Mutations at a nanobody's interface with a putative zinc ribbon protein

The target was a putative zinc ribbon domain-containing protein, or possibly one domain of it: MEKICQSCGMPMHTTDLMGIDANGYKNEDYCIYCYEEGEFIQDCTMEEMIEHCADFVDEFNKEKTEPITRDQAIALMEAQFPTLKRWR

The starting binder was a nanobody of 126 residues: QVQLVESGGGLVQPGGSLRLSCVASGFTSKEFRVSVSGWFRQAPGKEREGLSRIKSFLFDVTSYSDSVKGRFTISRDNAKNTVYLQMNSLKPEDTAVYYCARSTKILVKGWDFEYWGQGTQVTVSS

Modelled complex:
Amino acid sequence: MEKICQSCGMPMHTTDLMGIDANGYKNEDYCIYCYEEGEFIQDCTMEEMIEHCADFVDEFNKEKTEPITRDQAIALMEAQFPTLKRWR
Amino acid sequence: QVQLVESGGGLVQPGGSLRLSCVASGFTSKEFRVSVSGWFRQAPGKEREGLSRIKSFLFDVTSYSDSVKGRFTISRDNAKNTVYLQMNSLKPEDTAVYYCARSTKILVKGWDFEYWGQGTQVTVSS
Repeated sequence: MEKICQSCGMPMHTTDLMGIDANGYKNEDYCIYCYEEGEFIQDCTMEEMIEHCADFVDEFNKEKTEPITRDQAIALMEAQFPTLKRWR
Repeated sequence: QVQLVESGGGLVQPGGSLRLSCVASGFTSKEFRVSVSGWFRQAPGKEREGLSRIKSFLFDVTSYSDSVKGRFTISRDNAKNTVYLQMNSLKPEDTAVYYCARSTKILVKGWDFEYWGQGTQVTVSS
């Protein structure tokens, strides 16, 4: 089962995408772009993270057979992100 | 001490090219890896104009104002803590002081950046 970042929803299919705990160990819950030194890199709200991730929709669309718009991506993340550990 | 220093300005003829550099210091590697940087300019008697920004997270995402799109390119080099502006097809109206700016926050509303350089003069004249 592929792990997904519990902060931004990106897949973490290799260990180099995983964040780093305060002790230097890989964190399987959060990616390296969200979590380092045992802390979140950005102290933001869920809504701010969703808006941030929506800026990258074109890059995520490269992996999809049916590309989605920015507004559609926001709607999907608004449904998904409340289930992620960081935002519960 | 956070500092941004621009370089690469000067005098150039119309149609010419310049490459500006913005060297950042006082930021951690994670602050440079996950950041938003931008280039601005201000001509005498005019308002400061946002030209380009580069948002770095999983990927680099760039944007440009209409006045420079297609002529200017923003890029970065994490190893050197440096952001660049490649300026091609320069026109006399590009004459201005050019500033780099940076924010450590991933959400920058409009062109509201936290840190600013001192500026470098670019003059496009025959």

The modelled site combined a helical stretch of the target, between Glu48 and Phe60, with loop residues at Cys8, Met10 and between Ile32 and Cys44. It mixed aromatic, sulfur-containing and acidic side chains. Numbering runs sequentially along each chain, not by an antibody scheme, and CDR1 to CDR3 are the nanobody's binding loops.

Structures and outcomes were computed, not measured, with binding changes reflecting how a structure prediction model rated each interface. Each design was made from the running best and compared with it.

Design 1. The binder received asparagine in place of Val34 in CDR1 and tryptophan in place of Leu58 in CDR2. Neither old residue had assignable contacts, since the starting nanobody could not be placed reliably. Predicted affinity rose sharply, and this became the running best. Asn34 lay against target Ile41, while Trp58 met target Cys8, Met10, Tyr33, Cys53, Phe56 and Phe60. The broad indole ring plausibly anchored the binder on this largely nonpolar patch, though this design alone could not separate the two mutations.

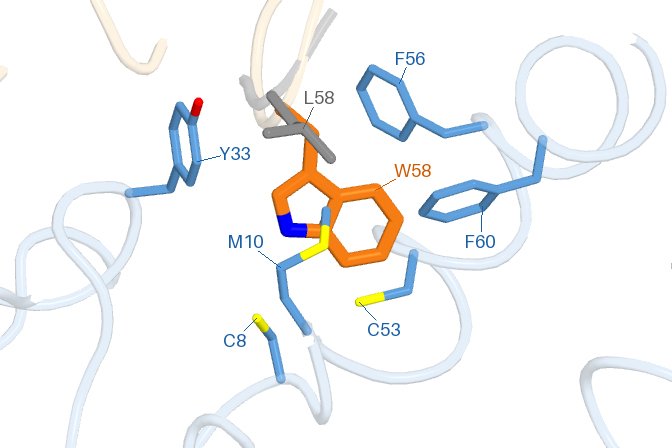
Tryptophan in place of binder Leu58 near target Met10, Tyr33 and Phe56, with the old side chain gray, the new one orange and target residues blue. Throughout, dashed lines are the polar contacts of just the one model drawn; the discussion ignores those that don't recur across predictions.

Design 2. Tyrosine went in place of Ser29 in CDR1, which had no stable partner, and leucine in place of Ile106 in CDR3, which touched target Gln42, Cys44, Glu48 and His52. The pair was predicted to strengthen binding and was carried forward. Leu106 kept the same neighbours, while Tyr29 rested on target Glu36 and hydrogen-bonded to it. Binder Lys30 gained a hydrogen bond to the target's Phe40 backbone and binder Arg33 reached target Ile41, although Trp58 lost target Phe60. Fuller engagement of CDR1 may explain the gain, but neither mutation was isolated.

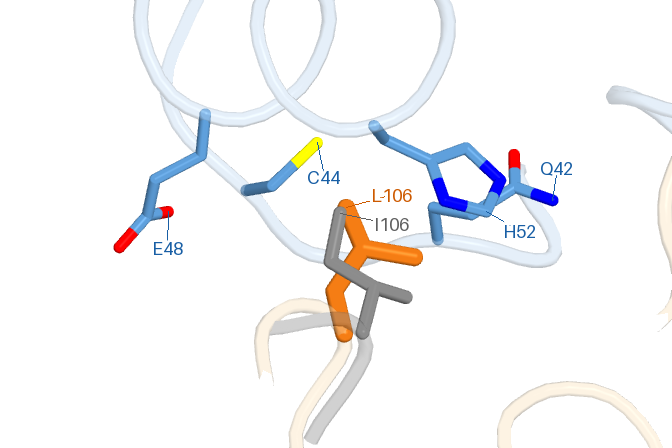
Leucine in place of binder Ile106, with target Gln42, Cys44, Glu48 and His52.

Design 3. Asparagine was tried in place of Tyr29, the partner of target Glu36, with leucine in place of Trp58, which covered the patch around target Met10 and Tyr33. Predicted affinity fell steeply. The binder no longer had a dependable placement. Because the starting sequence also had Leu58 and the same problem, losing the indole was the likelier cause.

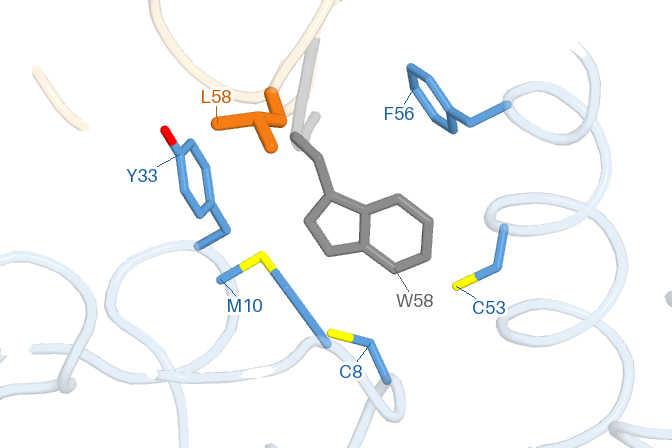
Leucine in place of binder Trp58, with target Cys8, Met10, Tyr33, Cys53 and Phe56.

Design 4. CDR2 took arginine in place of Phe59, which touched target Glu59 and Phe60, and tyrosine in place of Val61, which touched target Phe56. Together they were predicted to weaken binding. Arg59 formed a salt bridge with target Glu59 but left Phe60, and Tyr61 spanned target Asp55 and Phe56. Binder Asn34 lost its hydrogen bond to the target's Ile41 backbone. The new charge pair apparently did not repay lost aromatic packing, extra bulk at position 61, or both.

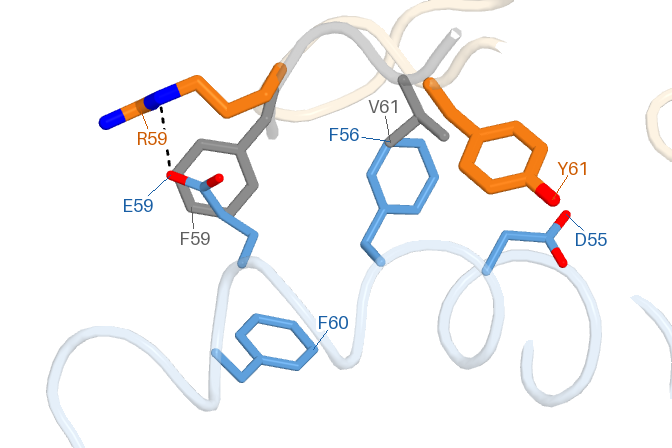
Arginine and tyrosine in place of binder Phe59 and Val61, with target Asp55, Phe56, Glu59 and Phe60.

Design 5. This design carried arginine in place of Tyr29 and serine in place of Asn34. The tyrosine had bonded to target Glu36, and the asparagine had bonded to the target's Ile41 backbone and touched Gln42. Predicted affinity hardly moved, so the running best stood. Arg29 made a salt bridge with target Glu36, whereas Ser34 only grazed target Ile41. One way of engaging the carboxylate may have substituted for another, or a gain and a loss may have cancelled.

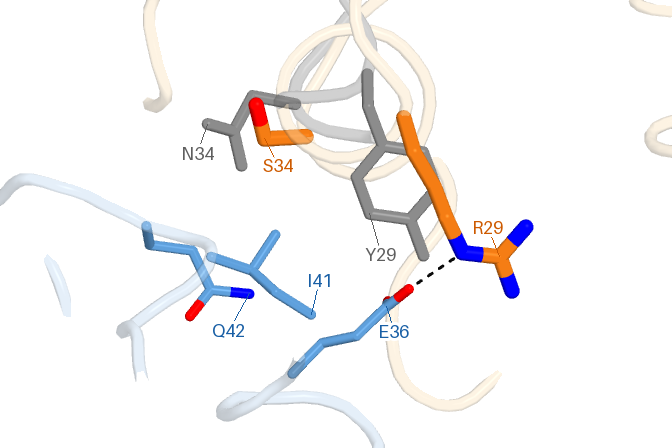
Arginine and serine in place of binder Tyr29 and Asn34, with target Glu36, Ile41 and Gln42.

Design 6. The sole mutation was isoleucine in place of Trp58, which contacted target Cys8, Met10, Tyr33, Cys53 and Phe56. It was predicted to be very harmful. Ile58 reached target Met10, Tyr33 and Phe60 but missed both cysteines and Phe56. Hydrophobicity alone seemed insufficient here, as a short branched chain cannot cover the area of a flat double ring.

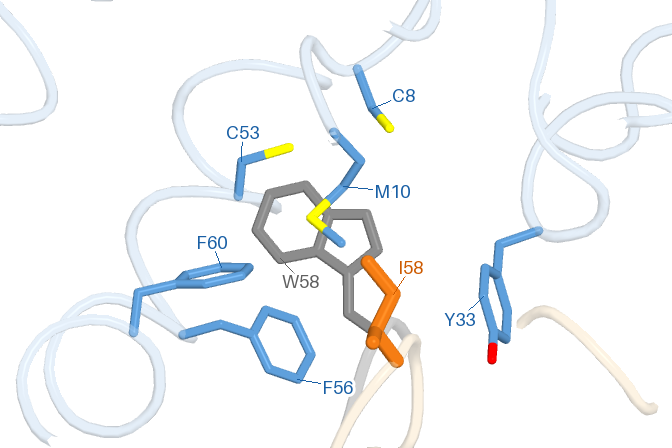
Isoleucine in place of binder Trp58, with target Cys8, Met10, Tyr33, Cys53, Phe56 and Phe60.

Design 7. Lysine was put in place of Tyr29, which bonded to target Glu36, and tyrosine in place of Phe59, which leaned on target Glu59 and Phe60. The combination was predicted to be harmless but no improvement, and was not kept. Lys29 formed a salt bridge with target Glu36, and Tyr59 retained both of the phenylalanine's partners. Each replacement probably preserved its predecessor's role.

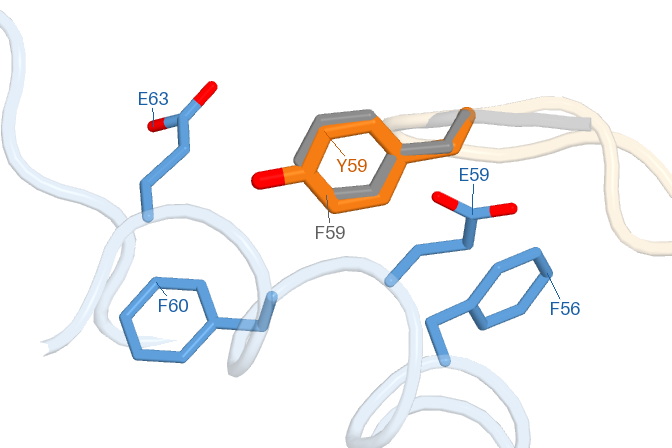
Tyrosine in place of binder Phe59, with target Phe56, Glu59, Phe60 and Glu63.

Design 8. The same positions received glycine in place of Tyr29, beside target Glu36, and leucine in place of Phe59, beside target Glu59 and Phe60. Predicted affinity fell. Gly29 made no lasting contact, and Leu59 touched target Phe56 and Glu59 but not Phe60. Binder Lys30 and Asn34 lost their hydrogen bonds to the target backbone, and Arg33 left target Ile41. Glycine may have loosened CDR1, although the leucine could also have contributed.

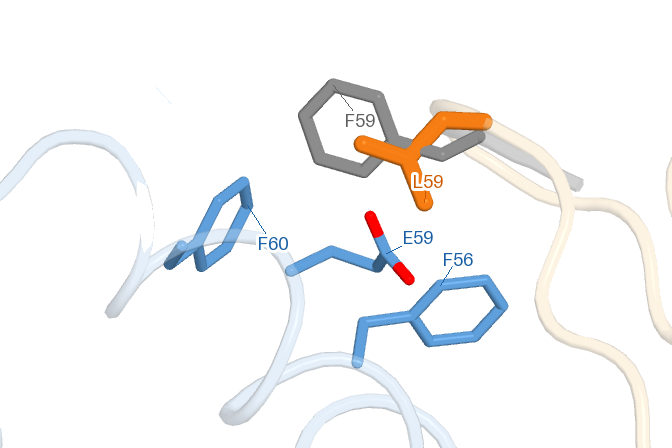
Leucine in place of binder Phe59, with target Phe56, Glu59 and Phe60.

Design 9. Methionine in place of Asn34 was paired with tyrosine in place of Phe57. The asparagine had bonded to the target's Ile41 backbone, and the phenylalanine had sat among target Cys8, Tyr33, Cys34, His52, Cys53 and Phe56. These mutations were predicted to be harmful. Met34 touched target Ile41 and Gln42 without the hydrogen bond, while Tyr57 bonded to target Gln42 but left the cysteines. Its hydroxyl perhaps drew the ring away from nonpolar partners, though the lost backbone bond offers another explanation.

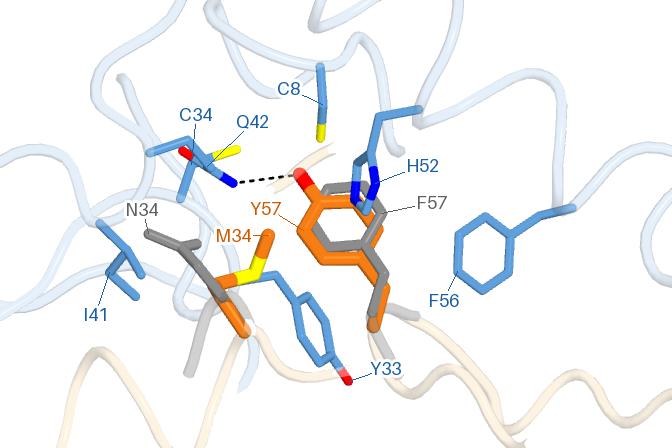
Tyrosine and methionine in place of binder Phe57 and Asn34, with target Tyr33, Ile41, Gln42, His52 and Phe56.

Design 10. Histidine went in place of Lys55, a CDR2 residue that formed a salt bridge with target Asp55, hydrogen-bonded to target His52 and lay along that histidine and Phe56. This was predicted to weaken binding greatly. No reliable binding arrangement emerged. Being shorter and mostly uncharged, histidine presumably could not reproduce lysine's combination of reach and positive charge.

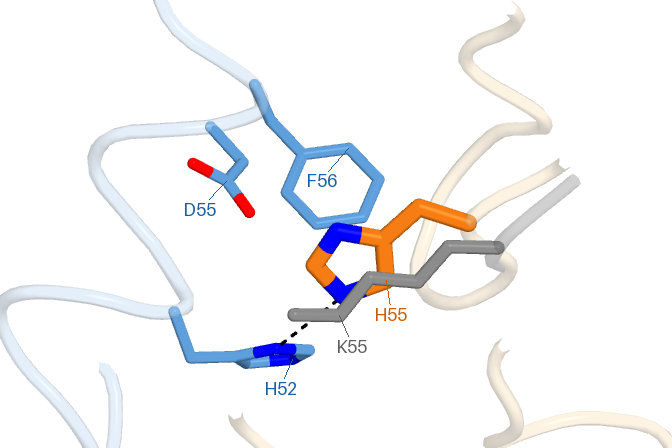
Histidine in place of binder Lys55, with target His52, Asp55 and Phe56.

Design 11. Threonine went in place of Val61, whose only partner was target Phe56. Predicted affinity rose, making this the running best. Thr61 kept that partner, while binder Trp58 regained target Phe60 and binder Leu106 lost target Glu48. These contacts did not clearly explain the gain. A similarly sized but more polar side chain may have suited a position near the target's acidic residues.

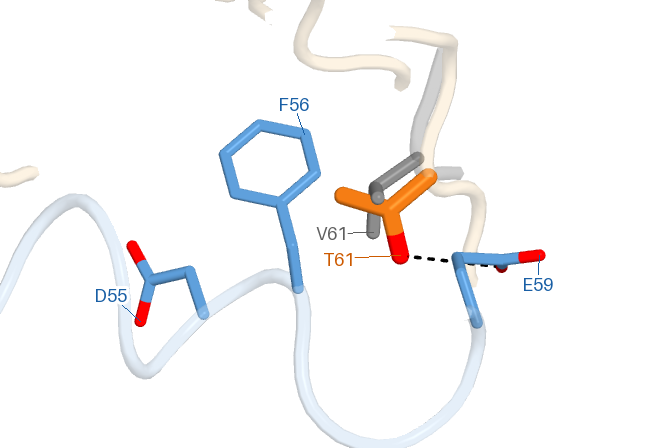
Threonine in place of binder Val61, with target Asp55, Phe56 and Glu59.

Design 12. The binder took tyrosine in place of Lys55, which still engaged target His52, Asp55 and Phe56. A large fall in predicted affinity followed, and the nanobody's position became uncertain. Tyrosine can pack and donate a hydrogen bond but cannot form a salt bridge. As with histidine, the missing charge or the ring's shape was probably responsible.

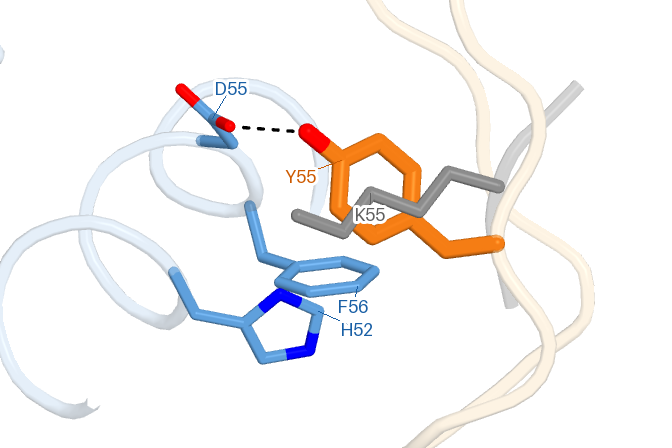
Tyrosine in place of binder Lys55, with target His52, Asp55 and Phe56.

Design 13. CDR1 received glutamate in place of Arg33 and aspartate in place of Asn34. The arginine had formed a salt bridge with target Glu36 and touched target Ile41, whose backbone bonded to the asparagine. The changes were predicted to weaken binding. Glu33 found no consistent partner, Asp34 merely brushed target Ile41 and Gln42, and binder Tyr29 came away from target Glu36. Repulsion between the added carboxylates and this acidic target loop was a likely cause.

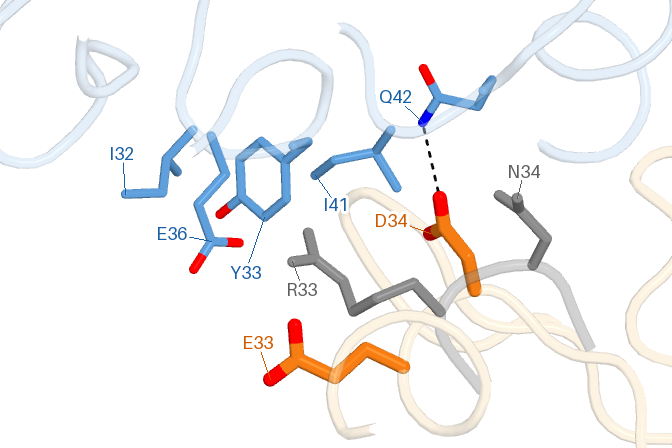
Glutamate and aspartate in place of binder Arg33 and Asn34, with target Glu36, Ile41 and Gln42.

Design 14. Phenylalanine was tried in place of Trp58, which spanned the target's nonpolar patch, with isoleucine in place of Leu106, which touched target Gln42, Cys44 and His52. Predicted affinity fell a long way. Phe58 held only target Met10 and Tyr33, and Ile106 lost target Cys44. Binder Tyr29 and Lys30 also parted from target Glu36 and Glu39, respectively. Since Ile106 had been compatible with the gain in design 1, the smaller ring was the stronger suspect.

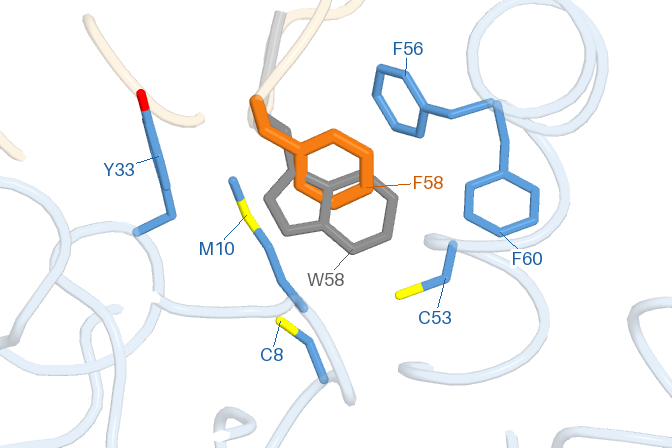
Phenylalanine in place of binder Trp58, with target Cys8, Met10, Tyr33, Cys53, Phe56 and Phe60.

Design 15. Glutamate in place of Arg33, the salt-bridge partner of target Glu36, came with proline in place of Leu107, which lay on target Glu48, Glu51 and His52. The pair was predicted to be strongly harmful. Glu33 again had no stable contact, Pro107 kept only target Glu48, and binder Tyr29 and Asn34 lost their hydrogen bonds. Charge reversal in CDR1 and a shorter, constrained residue in CDR3 may have loosened both loops at once.

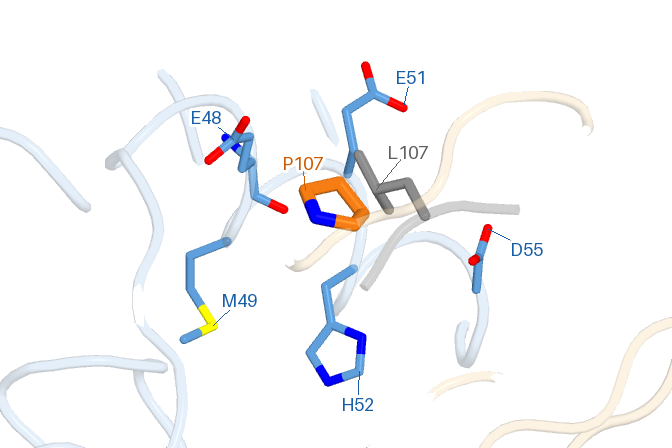
Proline in place of binder Leu107, with target Glu48, Glu51 and His52.

Design 16. CDR2 took phenylalanine in place of Lys55, which engaged target His52, Asp55 and Phe56, and valine in place of Trp58, which covered the neighbouring nonpolar patch. Predicted affinity fell sharply. The complex was too uncertain for contacts to be read, but the result agreed with the single mutations at both positions.

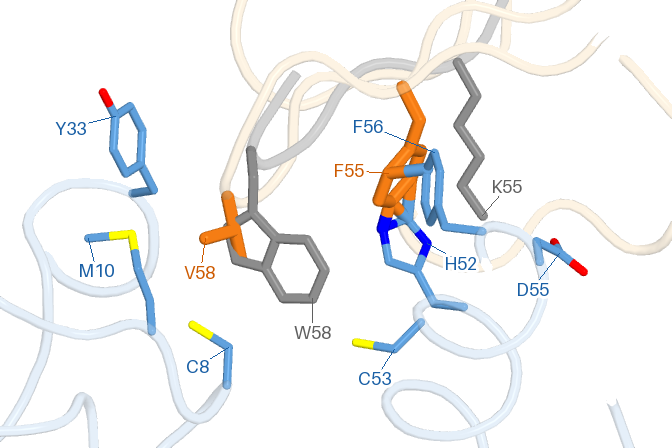
Phenylalanine and valine in place of binder Lys55 and Trp58, with target Met10, Tyr33, His52, Asp55 and Phe56.

Design 17. Methionine stood in place of Phe57, which touched target Cys8, Tyr33, Cys34, His52 and Phe56, and tyrosine in place of Leu107, which touched target Glu48, Glu51 and His52. This was predicted to weaken binding. Met57 lost target Cys34 and His52, and Tyr107 retained only target Glu51. Poorer packing around target His52 may have outweighed its new hydrogen bond with the binder's Leu106 backbone.

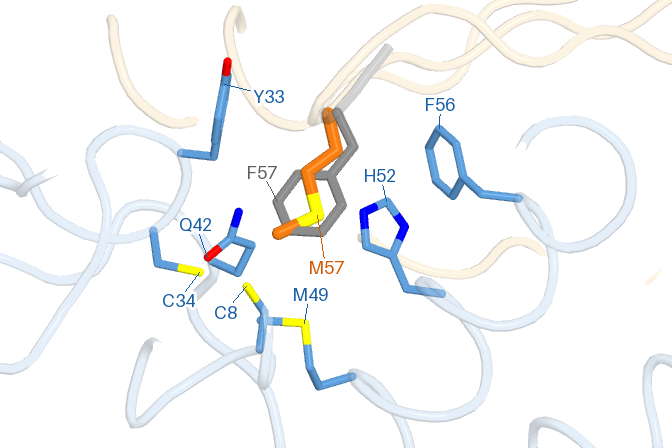
Methionine in place of binder Phe57, with target Cys8, Tyr33, Cys34, His52 and Phe56.

Design 18. Tyrosine went in place of both Phe59, which contacted target Phe56, Glu59 and Phe60, and Thr61, which contacted target Phe56. The mutations were predicted to be very harmful. Tyr59 lost target Phe60, while Tyr61 added target Asp55. Tyr59 had been tolerated in design 7 and Tyr61 had accompanied the decline in design 4, which suggested a cost for bulk at position 61. The modest contact changes did not explain the size of the fall.

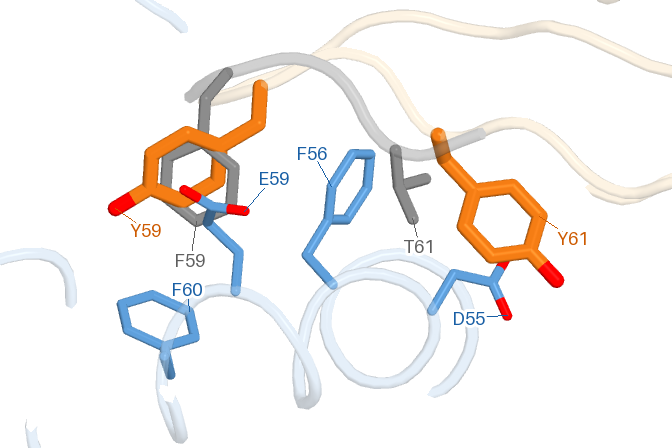
Tyrosines in place of binder Phe59 and Thr61, with target Asp55, Phe56, Glu59 and Phe60.

The overall best was design 11, carrying Tyr29, Asn34, Trp58, Thr61 and Leu106 as its changes from the start. Its interface was confidently modelled, and its predicted affinity was far above that of the starting nanobody.

Its sequence was: QVQLVESGGGLVQPGGSLRLSCVASGFTYKEFRNSVSGWFRQAPGKEREGLSRIKSFWFDTTSYSDSVKGRFTISRDNAKNTVYLQMNSLKPEDTAVYYCARSTKLLVKGWDFEYWGQGTQVTVSS

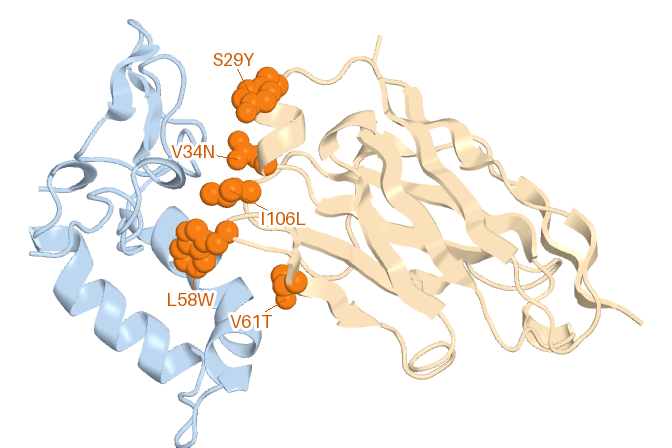
The final complex, with the target pale blue, the binder pale orange and side chains that differ from the start as orange spheres.

Against this target, the predictions favored an interface centred on CDR2. Binder position 58 called for tryptophan across target Cys8, Met10, Tyr33, Cys53, Phe56 and Phe60, and position 55 for lysine against target His52 and Asp55. Single mutations supported both, along with small, polar threonine over valine at 61. Paired mutations suggested, less firmly, phenylalanine at 57 and an aromatic ring at 59.

Around that core, the predictions favored hydrogen-bond donors and positive charges in CDR1. Tyrosine, arginine or lysine at binder position 29 could engage target Glu36, as did Arg33, while Lys30 paired with target Glu39 and Asn34 bonded to the target backbone. In CDR3, the favored design set leucines 106 and 107 against target His52 and its surroundings. The predictions argued most clearly against smaller residues at binder position 58 and rings at 55. On paired evidence, they also disfavored acids at 33 and 34, glycine at 29, tyrosine at 61, and proline or tyrosine at 107.